The target is a DUF7710 domain-containing protein from Acinetobacter, possibly just one domain of it. The site spans short helical stretches, the loops around them and some neighbouring strand, mixing hydrophobic side chains with charges and accessible backbone. The binder is an 86-residue minibinder.

Target sequence: MNSHNSIFIFKAENAALTSAVFSSFESMCDWIQKYYLSGMVIEYPLDVSSYDWAVENGYFARKSPIDSAPIFIASFVSAYQKQWHFKHGEILEEITEENQQ

Starting design: MSKKELLLKGLERLKKEVKEASKEEAVKVAKEVAEELKEVKDKYLEELLESILRQIDEDGERMSNSQTQRIILQYMHAAIIYAINN

Predicted starting complex, target first:
Amino acid sequence: MNSHNSIFIFKAENAALTSAVFSSFESMCDWIQKYYLSGMVIEYPLDVSSYDWAVENGYFARKSPIDSAPIFIASFVSAYQKQWHFKHGEILEEITEENQQ
Amino acid sequence: MSKKELLLKGLERLKKEVKEASKEEAVKVAKEVAEELKEVKDKYLEELLESILRQIDEDGERMSNSQTQRIILQYMHAAIIYAINN
């Protein structure tokens, strides 16, 4: 039983906004490959913010009141969220070579 | 130089020098910009930037170059824009 299902969000290489959300990485990859797309895919937890997810999992520790500032919460993205860079339908970089290879 | 000019200068430096930088260089630039922005005399901004940099230092070994670039640009851009508008 998973508490937070993963979703995958695509933002095209030159876009200001995201344009696709998939519930599986394989489906996202198939779609990117089908159209030879270039952009970034980032994994997010479903139904919880990146901030709250990071706090729940110990990926971020609040150490002072500023760590709960609205601007920080609203813009928060965790280093523990997986991301992939795609170019012309293919992955260029999946995960850190130094920390998670 | 005005507060707004200092803030915009710092933001432009981040955008220019952090993109495609190595992890080590990106962190160096972020710290230099945060130090320069102490001249704005905005305590809230100073505390935000200190927290952002502390998180980057703590997570640094697990971050790739691209993750480091993205996190610096996301967090510091948001903090600086907030300071410009408030």
């Amino acid at each position: 039983m998973n508490s937070h299902n993963s979703i995958f969000i695509f933002k095209a290489e030159n876009a200001a906004l995201t344009s696709a959300v998939f519930s599986s990485f394989e489906s996202m990859c198939d779609w990117i490959q089908k159209y030879y797309l270039s952009g970034m895919v980032i994994e997010y937890p479903l139904d919880v913010s990146s901030y709250d997810w990071a706090v729940e999992n110990g990926y971020f520790a609040r150490k002072s009141p500023i760590d709960s500032a609205p601007i920080f919460i609203a813009s928060f993205v965790s280093a523990y969220q997986k991301q992939w860079h795609f170019k012309h339908g293919e992955i260029l970089e999946e995960i850190t070579e130094e920390n998670q290879q | 130089m005005s507060k707004k000019e200092l803030l915009l200068k710092g933001l432009e430096r981040l955008k220019k020098e952090v993109k495609e930088a190595s992890k080590e260089e990106a962190v160096k630039v972020a710290k230099e910009v945060a130090e320069e922005l102490k001249e704005v005399k905005d305590k809230y901004l100073e505390e935000l930037l200190e927290s952002i940099l502390r998180q980057i230092d703590e997570d640094g070994e697990r971050m790739s170059n691209s993750q480091t670039q993205r996190i610096i640009l996301q967090y510091m851009h948001a903090a600086i824009i907030y300071a410009i508008n408030n």

All structures and binding outcomes here are computed predictions, not measurements. At the start, the binder's third helix lies against target I66, I71 and F72 and forms salt bridges with target K63 and D67. Its fourth helix follows the target from I71 to Q83. Mutations are always in the binder, and each trial is compared with the working design, the best one so far.

Trial 1 pairs R54->M with R62->F, and the predicted effect is negative. Binder R54 had a salt bridge to target D67, while binder R62 hydrogen-bonded to and rested against target Y80. Neither replacement can reproduce those polar interactions, but the mutant has no reliable placement, and either mutation could be responsible.

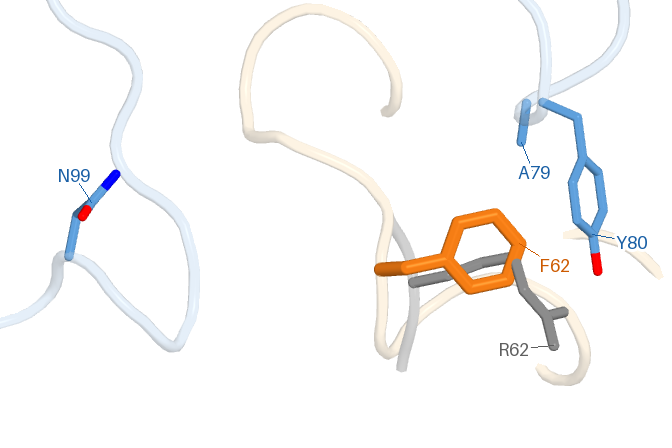
R62->F near target A79, Y80 and N99, with the old side chain gray, the new one orange and target residues blue. Here and below, any dashes link polar atoms that lie close in one sampled model; some don't hold up in repeat predictions, and the text doesn't count them.

Trial 2 makes R62->P alone, also with a negative predicted effect. The binding mode again becomes uncertain. Proline cannot offer arginine's reach toward target Y80, and it may also distort the end of the binder's third helix.

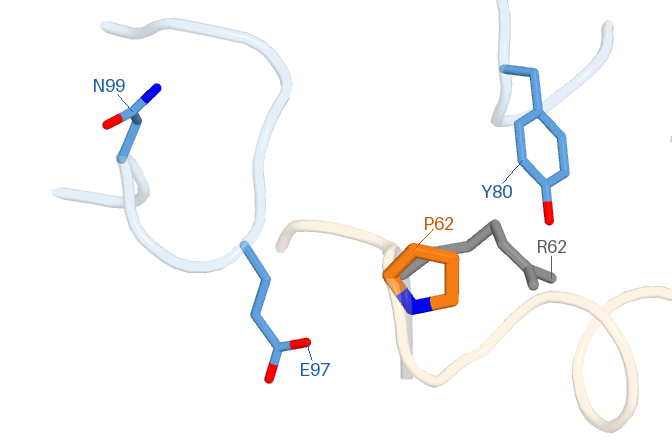
R62->P with target Y80, E97 and N99.

With E58->A in trial 3, the predicted effect is neutral. The glutamate's salt bridge to target K63 disappears, and alanine finds no lasting contact. Binder R54 also stops crowding that lysine with its own positive charge, which may offset the loss. The starting design stays.

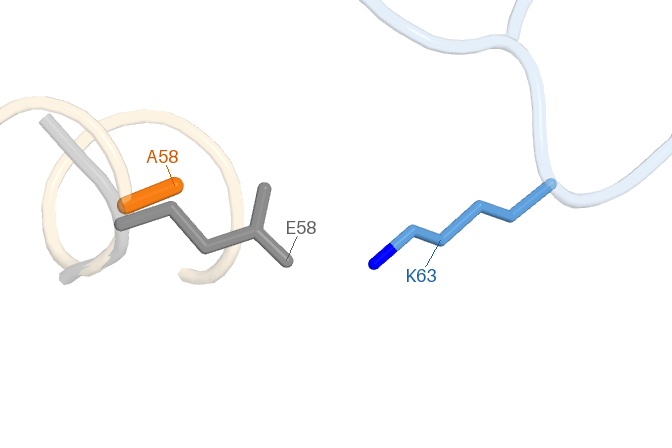
E58->A beside target K63.

Trial 4 tries I71->F, and the predicted effect comes out negative. Binder I71 sat against target A79, whereas the phenylalanine variant cannot be placed with confidence. A rigid ring may be too bulky this close to the target's loop.

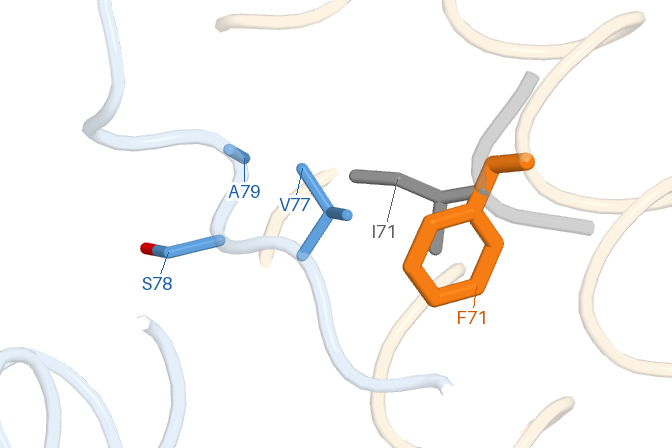
I71->F with target V77, S78 and A79.

Trial 5 combines I52->V and E61->D, for a positive predicted effect. The smaller valine only grazes target F72, which the isoleucine packed against. Binder E61 hardly reached target E98, but D61 settles against target E97 and makes backbone-to-backbone hydrogen bonds with both glutamates, despite the like charges. Elsewhere, binder R70 gains contact with target V77, while binder R54 and Q55 lose some packing. The backbone pairing may explain the gain, though neither mutation is tested alone. Both enter the working design.

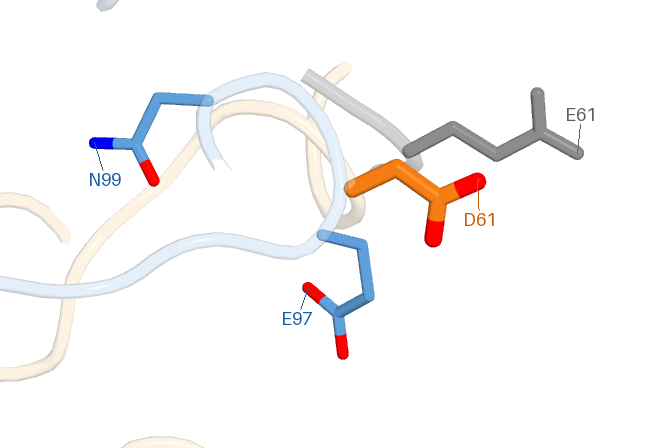
E61->D near target E97 and N99.

For E47->Y with Y82->V, in trial 6, the predicted effect is strongly negative. Binder E47 lay against target I66 and binder Y82 against target I71, on neighbouring parts of the same hydrophobic stretch. No dependable pose remains, so I cannot tell whether the added ring, the branched valine or the combination is at fault.

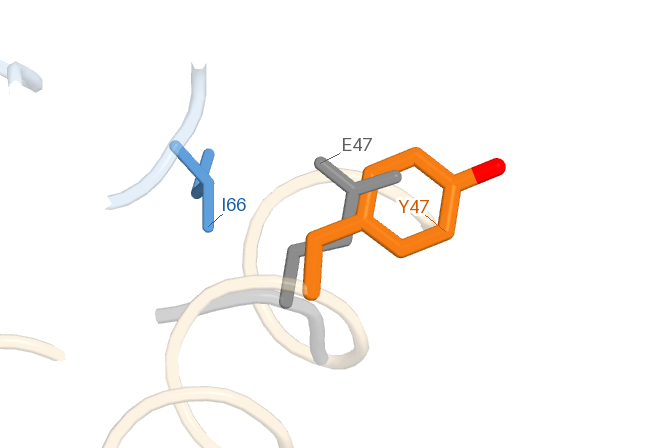
E47->Y beside target I66.

Trial 7 brings A79->I and Y82->D, and here the predicted effect is positive. Binder position 79 has no consistent target contact before or after, and D82 touches target I71 as the tyrosine did, so an aromatic ring is not required there. Binder V52 and Q55 regain packing on target F72 and F60 respectively, while binder S66 and Q67 lose hydrogen bonds. The helices may have reseated, but the contacts give no clear explanation. Both mutations are carried forward.

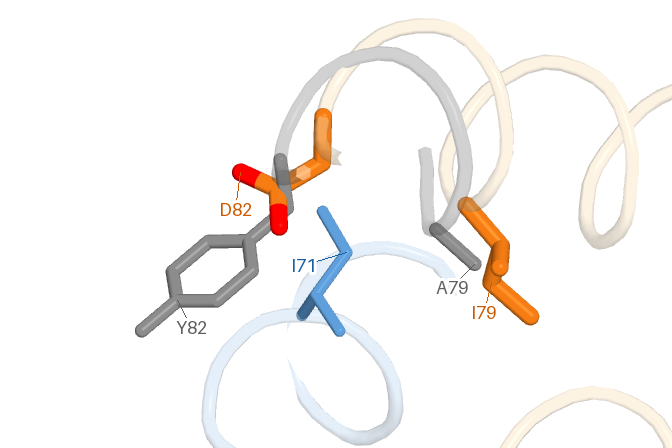
Y82->D and A79->I with target I71.

In trial 8, R62->A and R70->H together have a large negative predicted effect. Binder A62 scarcely reaches target Y80, giving up the arginine's hydrogen bond and packing. Binder H70 keeps the contact R70 had with target M40 and adds target I42, while binder A78 slips off target I71. The loss at Y80 is the more obvious suspect, although the histidine may contribute.

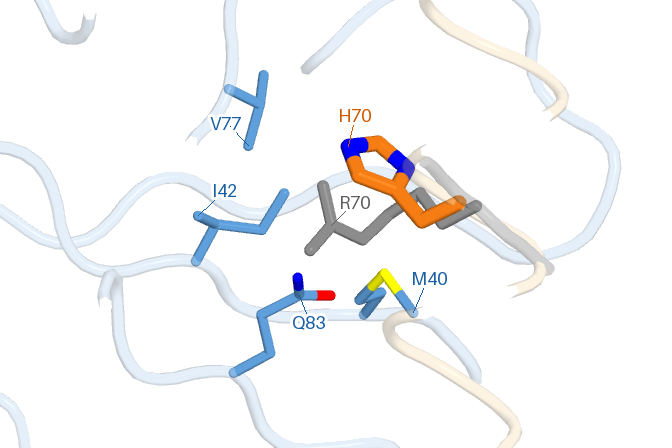
R70->H among target M40, I42, V77 and Q83.

Trial 9 introduces S64->Q and S66->A; the predicted effect is negative. Both binder serines hydrogen-bonded to target E94. Afterwards Q64 only brushes it, and A66 bonds to it through the backbone alone. Binder R62 and Q67 gain contacts with target A79, and binder A78 leaves target I71. Short hydroxyl side chains seem well matched to this carboxylate, though their separate contributions are unknown.

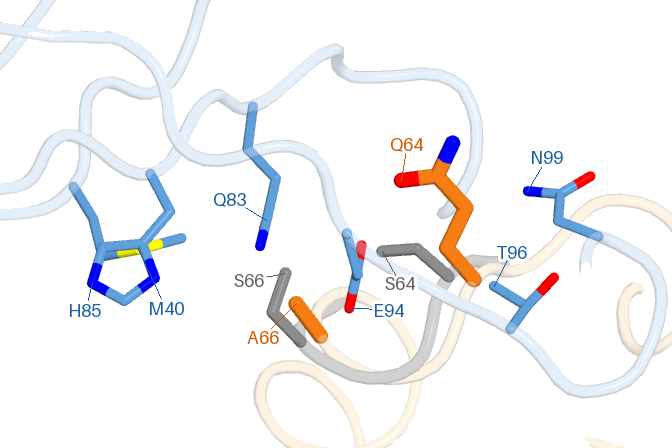
S66->A and S64->Q near target Q83, H85, E94 and T96.

K19->R and L48->G follow in trial 10, where the predicted effect is sharply negative. Binder K19 hydrogen-bonded to target N14, and binder L48 covered target I66 and I71. The mutant has no trustworthy pose. Arginine is a conservative substitute, whereas glycine removes a hydrophobic side chain and tends to weaken a helix, so I suspect position 48, without a single mutant to confirm it.

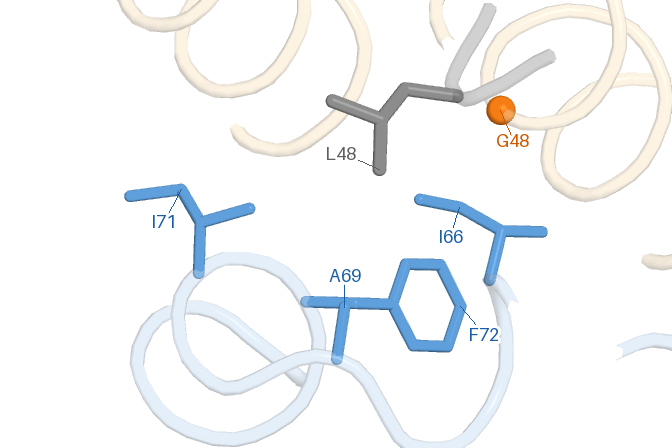
L48->G facing target I66, A69, I71 and F72.

Trial 11 makes Y75->Q, and the predicted effect is strongly positive. The tyrosine lay against target F72, S75 and F76 and hydrogen-bonded to the backbone of target V77. Glutamine keeps all of this except the F72 contact. Meanwhile binder S51 packs against F72, and binder R54 and Q55 gain hydrogen bonds to the backbone of target A61 and V77 respectively, although binder A78 loses target I71. My reading is that the slimmer side chain lets the third helix settle closer while preserving the polar link. Q75 joins the working design.

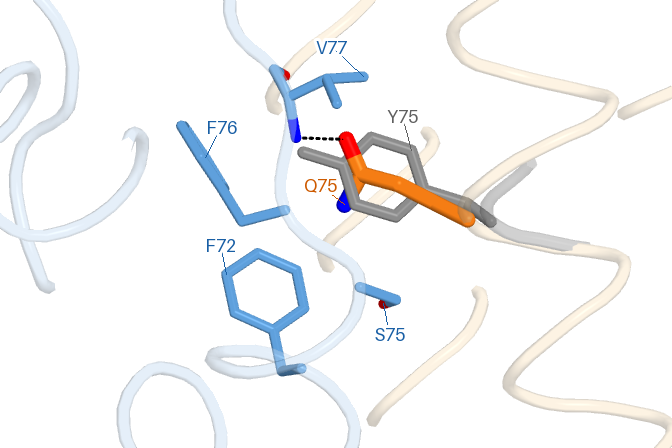
Y75->Q among target F72, S75, F76 and V77.

Trial 12 shortens a pair of glutamines, Q55->N and Q67->N, with an essentially neutral predicted effect. Binder N55 keeps target F60 but loses target F76 and the hydrogen bond to the V77 backbone. Binder N67 falls nearly out of reach of target A79 and Q83, which the glutamine engaged. New contacts from binder L48 to target F72 and binder Q75 to target S75 may compensate. The glutamines stay.

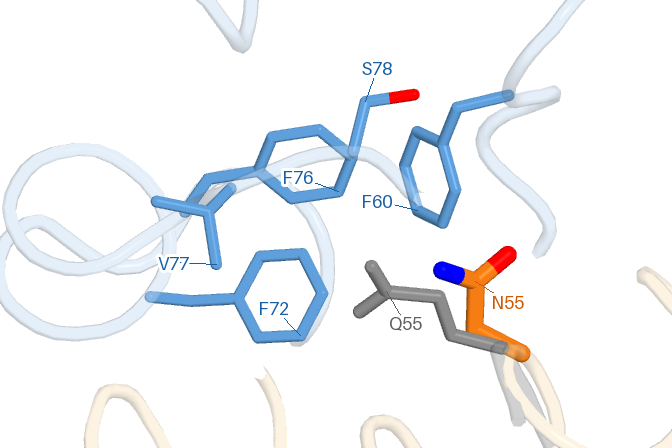
Q55->N with target F60, F72, F76 and V77.

The predicted effect of R70->K, in trial 13, is negligible. In the working design, binder R70 packs against target I42 and Q83 and hydrogen-bonds to Q83 and the backbone of target S78. Lysine trades all that for a contact with target M40, while binder K23 and D61 gain interactions with target E97. The arginine's network looks replaceable, but lysine offers no advantage and is not adopted.

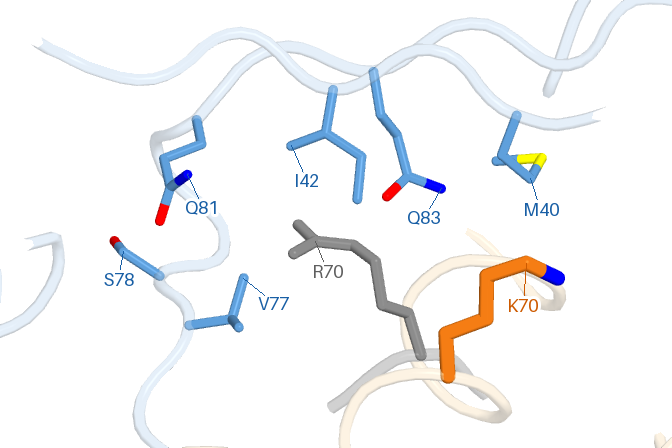
R70->K near target M40, I42, S78 and Q83.

Trial 14 couples R62->K with Q67->E, and the predicted effect is again neutral. Binder K62 still rests on target Y80, though no longer on target A79. Binder E67 stays against target Q83 but loses the hydrogen bond to the A79 backbone, consistent with losing the amide donor. A long, basic side chain at 62 seems sufficient. The working design is unchanged.

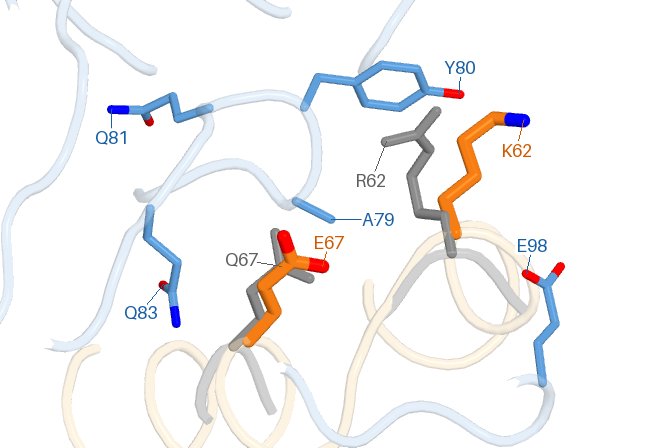
Q67->E and R62->K near target A79, Y80 and Q83.

In trial 15, K3->E with R70->A gives no appreciable predicted effect. Binder position 3 has no stable target contact either way, and A70 gives up everything the arginine touched. As with lysine at 70, binder K23 and D61 gain interactions with target E97, perhaps making up the difference. Neither mutation is kept. This tolerance points further toward position 62 in trial 8, although histidine could carry its own penalty.

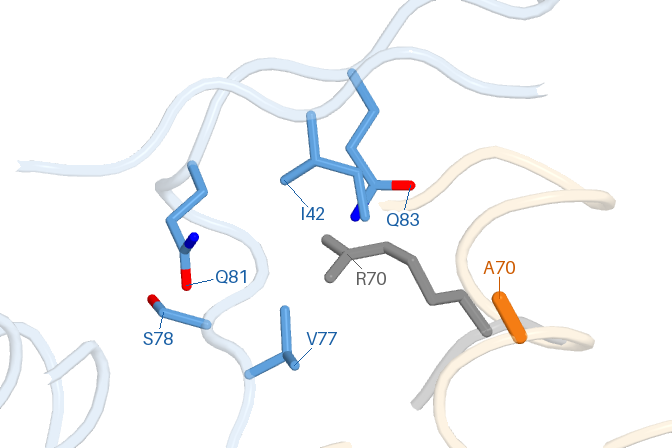
R70->A with target I42, V77, S78 and Q83.

Trial 16 tests D59->Q, which has a negative predicted effect. Binder D59 packed against target A79. Glutamine keeps that contact, adds target Y80 and hydrogen-bonds to the backbone of target Y59. These additions do not explain the decline; the aspartate's charge or short length may matter in a way the contacts miss.

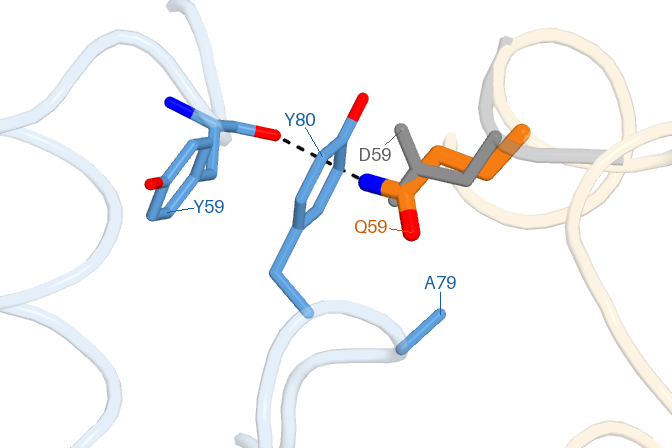
D59->Q beside target Y59, A79 and Y80.

Trial 17 makes Q67->M and A78->L, and the predicted effect is negative. Binder M67 lies against target A79 and Q83 without the glutamine's backbone hydrogen bond, and binder L78 only skims target I71 and S75, as alanine did. Binder S66 and R70 also lose hydrogen bonds to Q83. Since asparagine and glutamate were tolerated at 67, losing its own hydrogen bond is unlikely to be the whole reason. A nonpolar side chain may disturb this polar cluster, or the leucine may fit poorly.

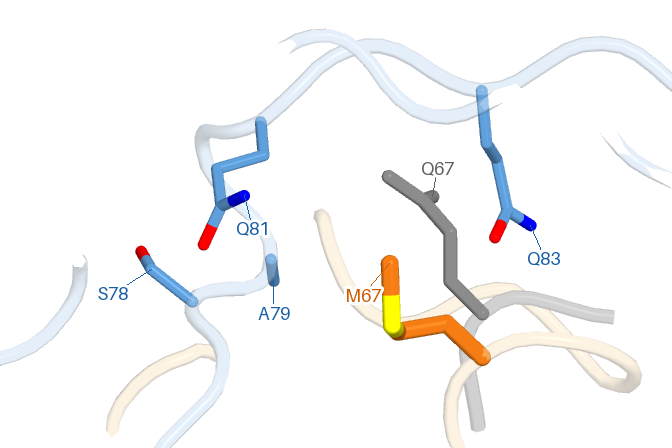
Q67->M near target S78, A79, Q81 and Q83.

The best design is the one from trial 11, carrying I52->V, E61->D, Y75->Q, A79->I and Y82->D. Its predicted binding is far better than that of the start, and its interface is modelled with confidence.

Final design: MSKKELLLKGLERLKKEVKEASKEEAVKVAKEVAEELKEVKDKYLEELLESVLRQIDEDGDRMSNSQTQRIILQQMHAIIIDAINN

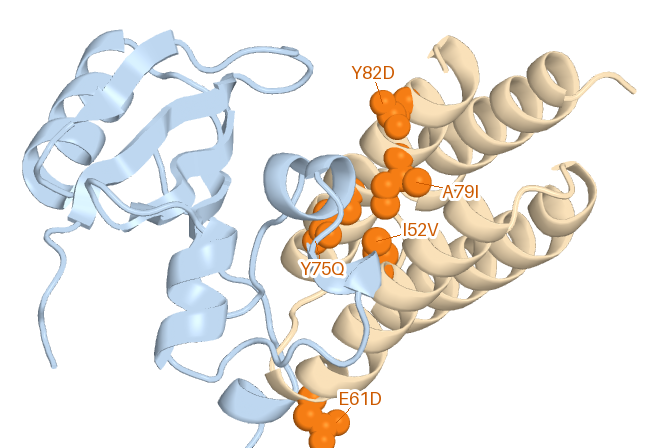
The whole final complex, with the target pale blue, the binder pale orange and side chains that differ from the start as orange spheres.

The predictions favor a binder that covers the target's hydrophobic stretch and meets the adjoining loop with slender polar side chains. Binder Y44, E47, L48, V52, I79 and D82 cover target I66, I71 and F72, with a substantial aliphatic residue at 48 probably important. Binder S51 and R54 supply a hydroxyl and a positive charge for target D67. The clearest single preference is glutamine over tyrosine at binder 75, facing the backbone of target V77.

Further along, the favored design keeps isoleucine at binder 71 and aspartate at 59 against target A79, a long basic residue at 62 against target Y80, serines at 64 and 66 for target E94, and a polar residue at 67. Binder positions 58 and 70 appear more forgiving, despite their attractive contacts. The predictions argue against proline at 62, phenylalanine at 71 and glutamine at 59. They also caution against glycine at 48, alanine at 62 and tyrosine at 47, though those were tried only alongside other mutations.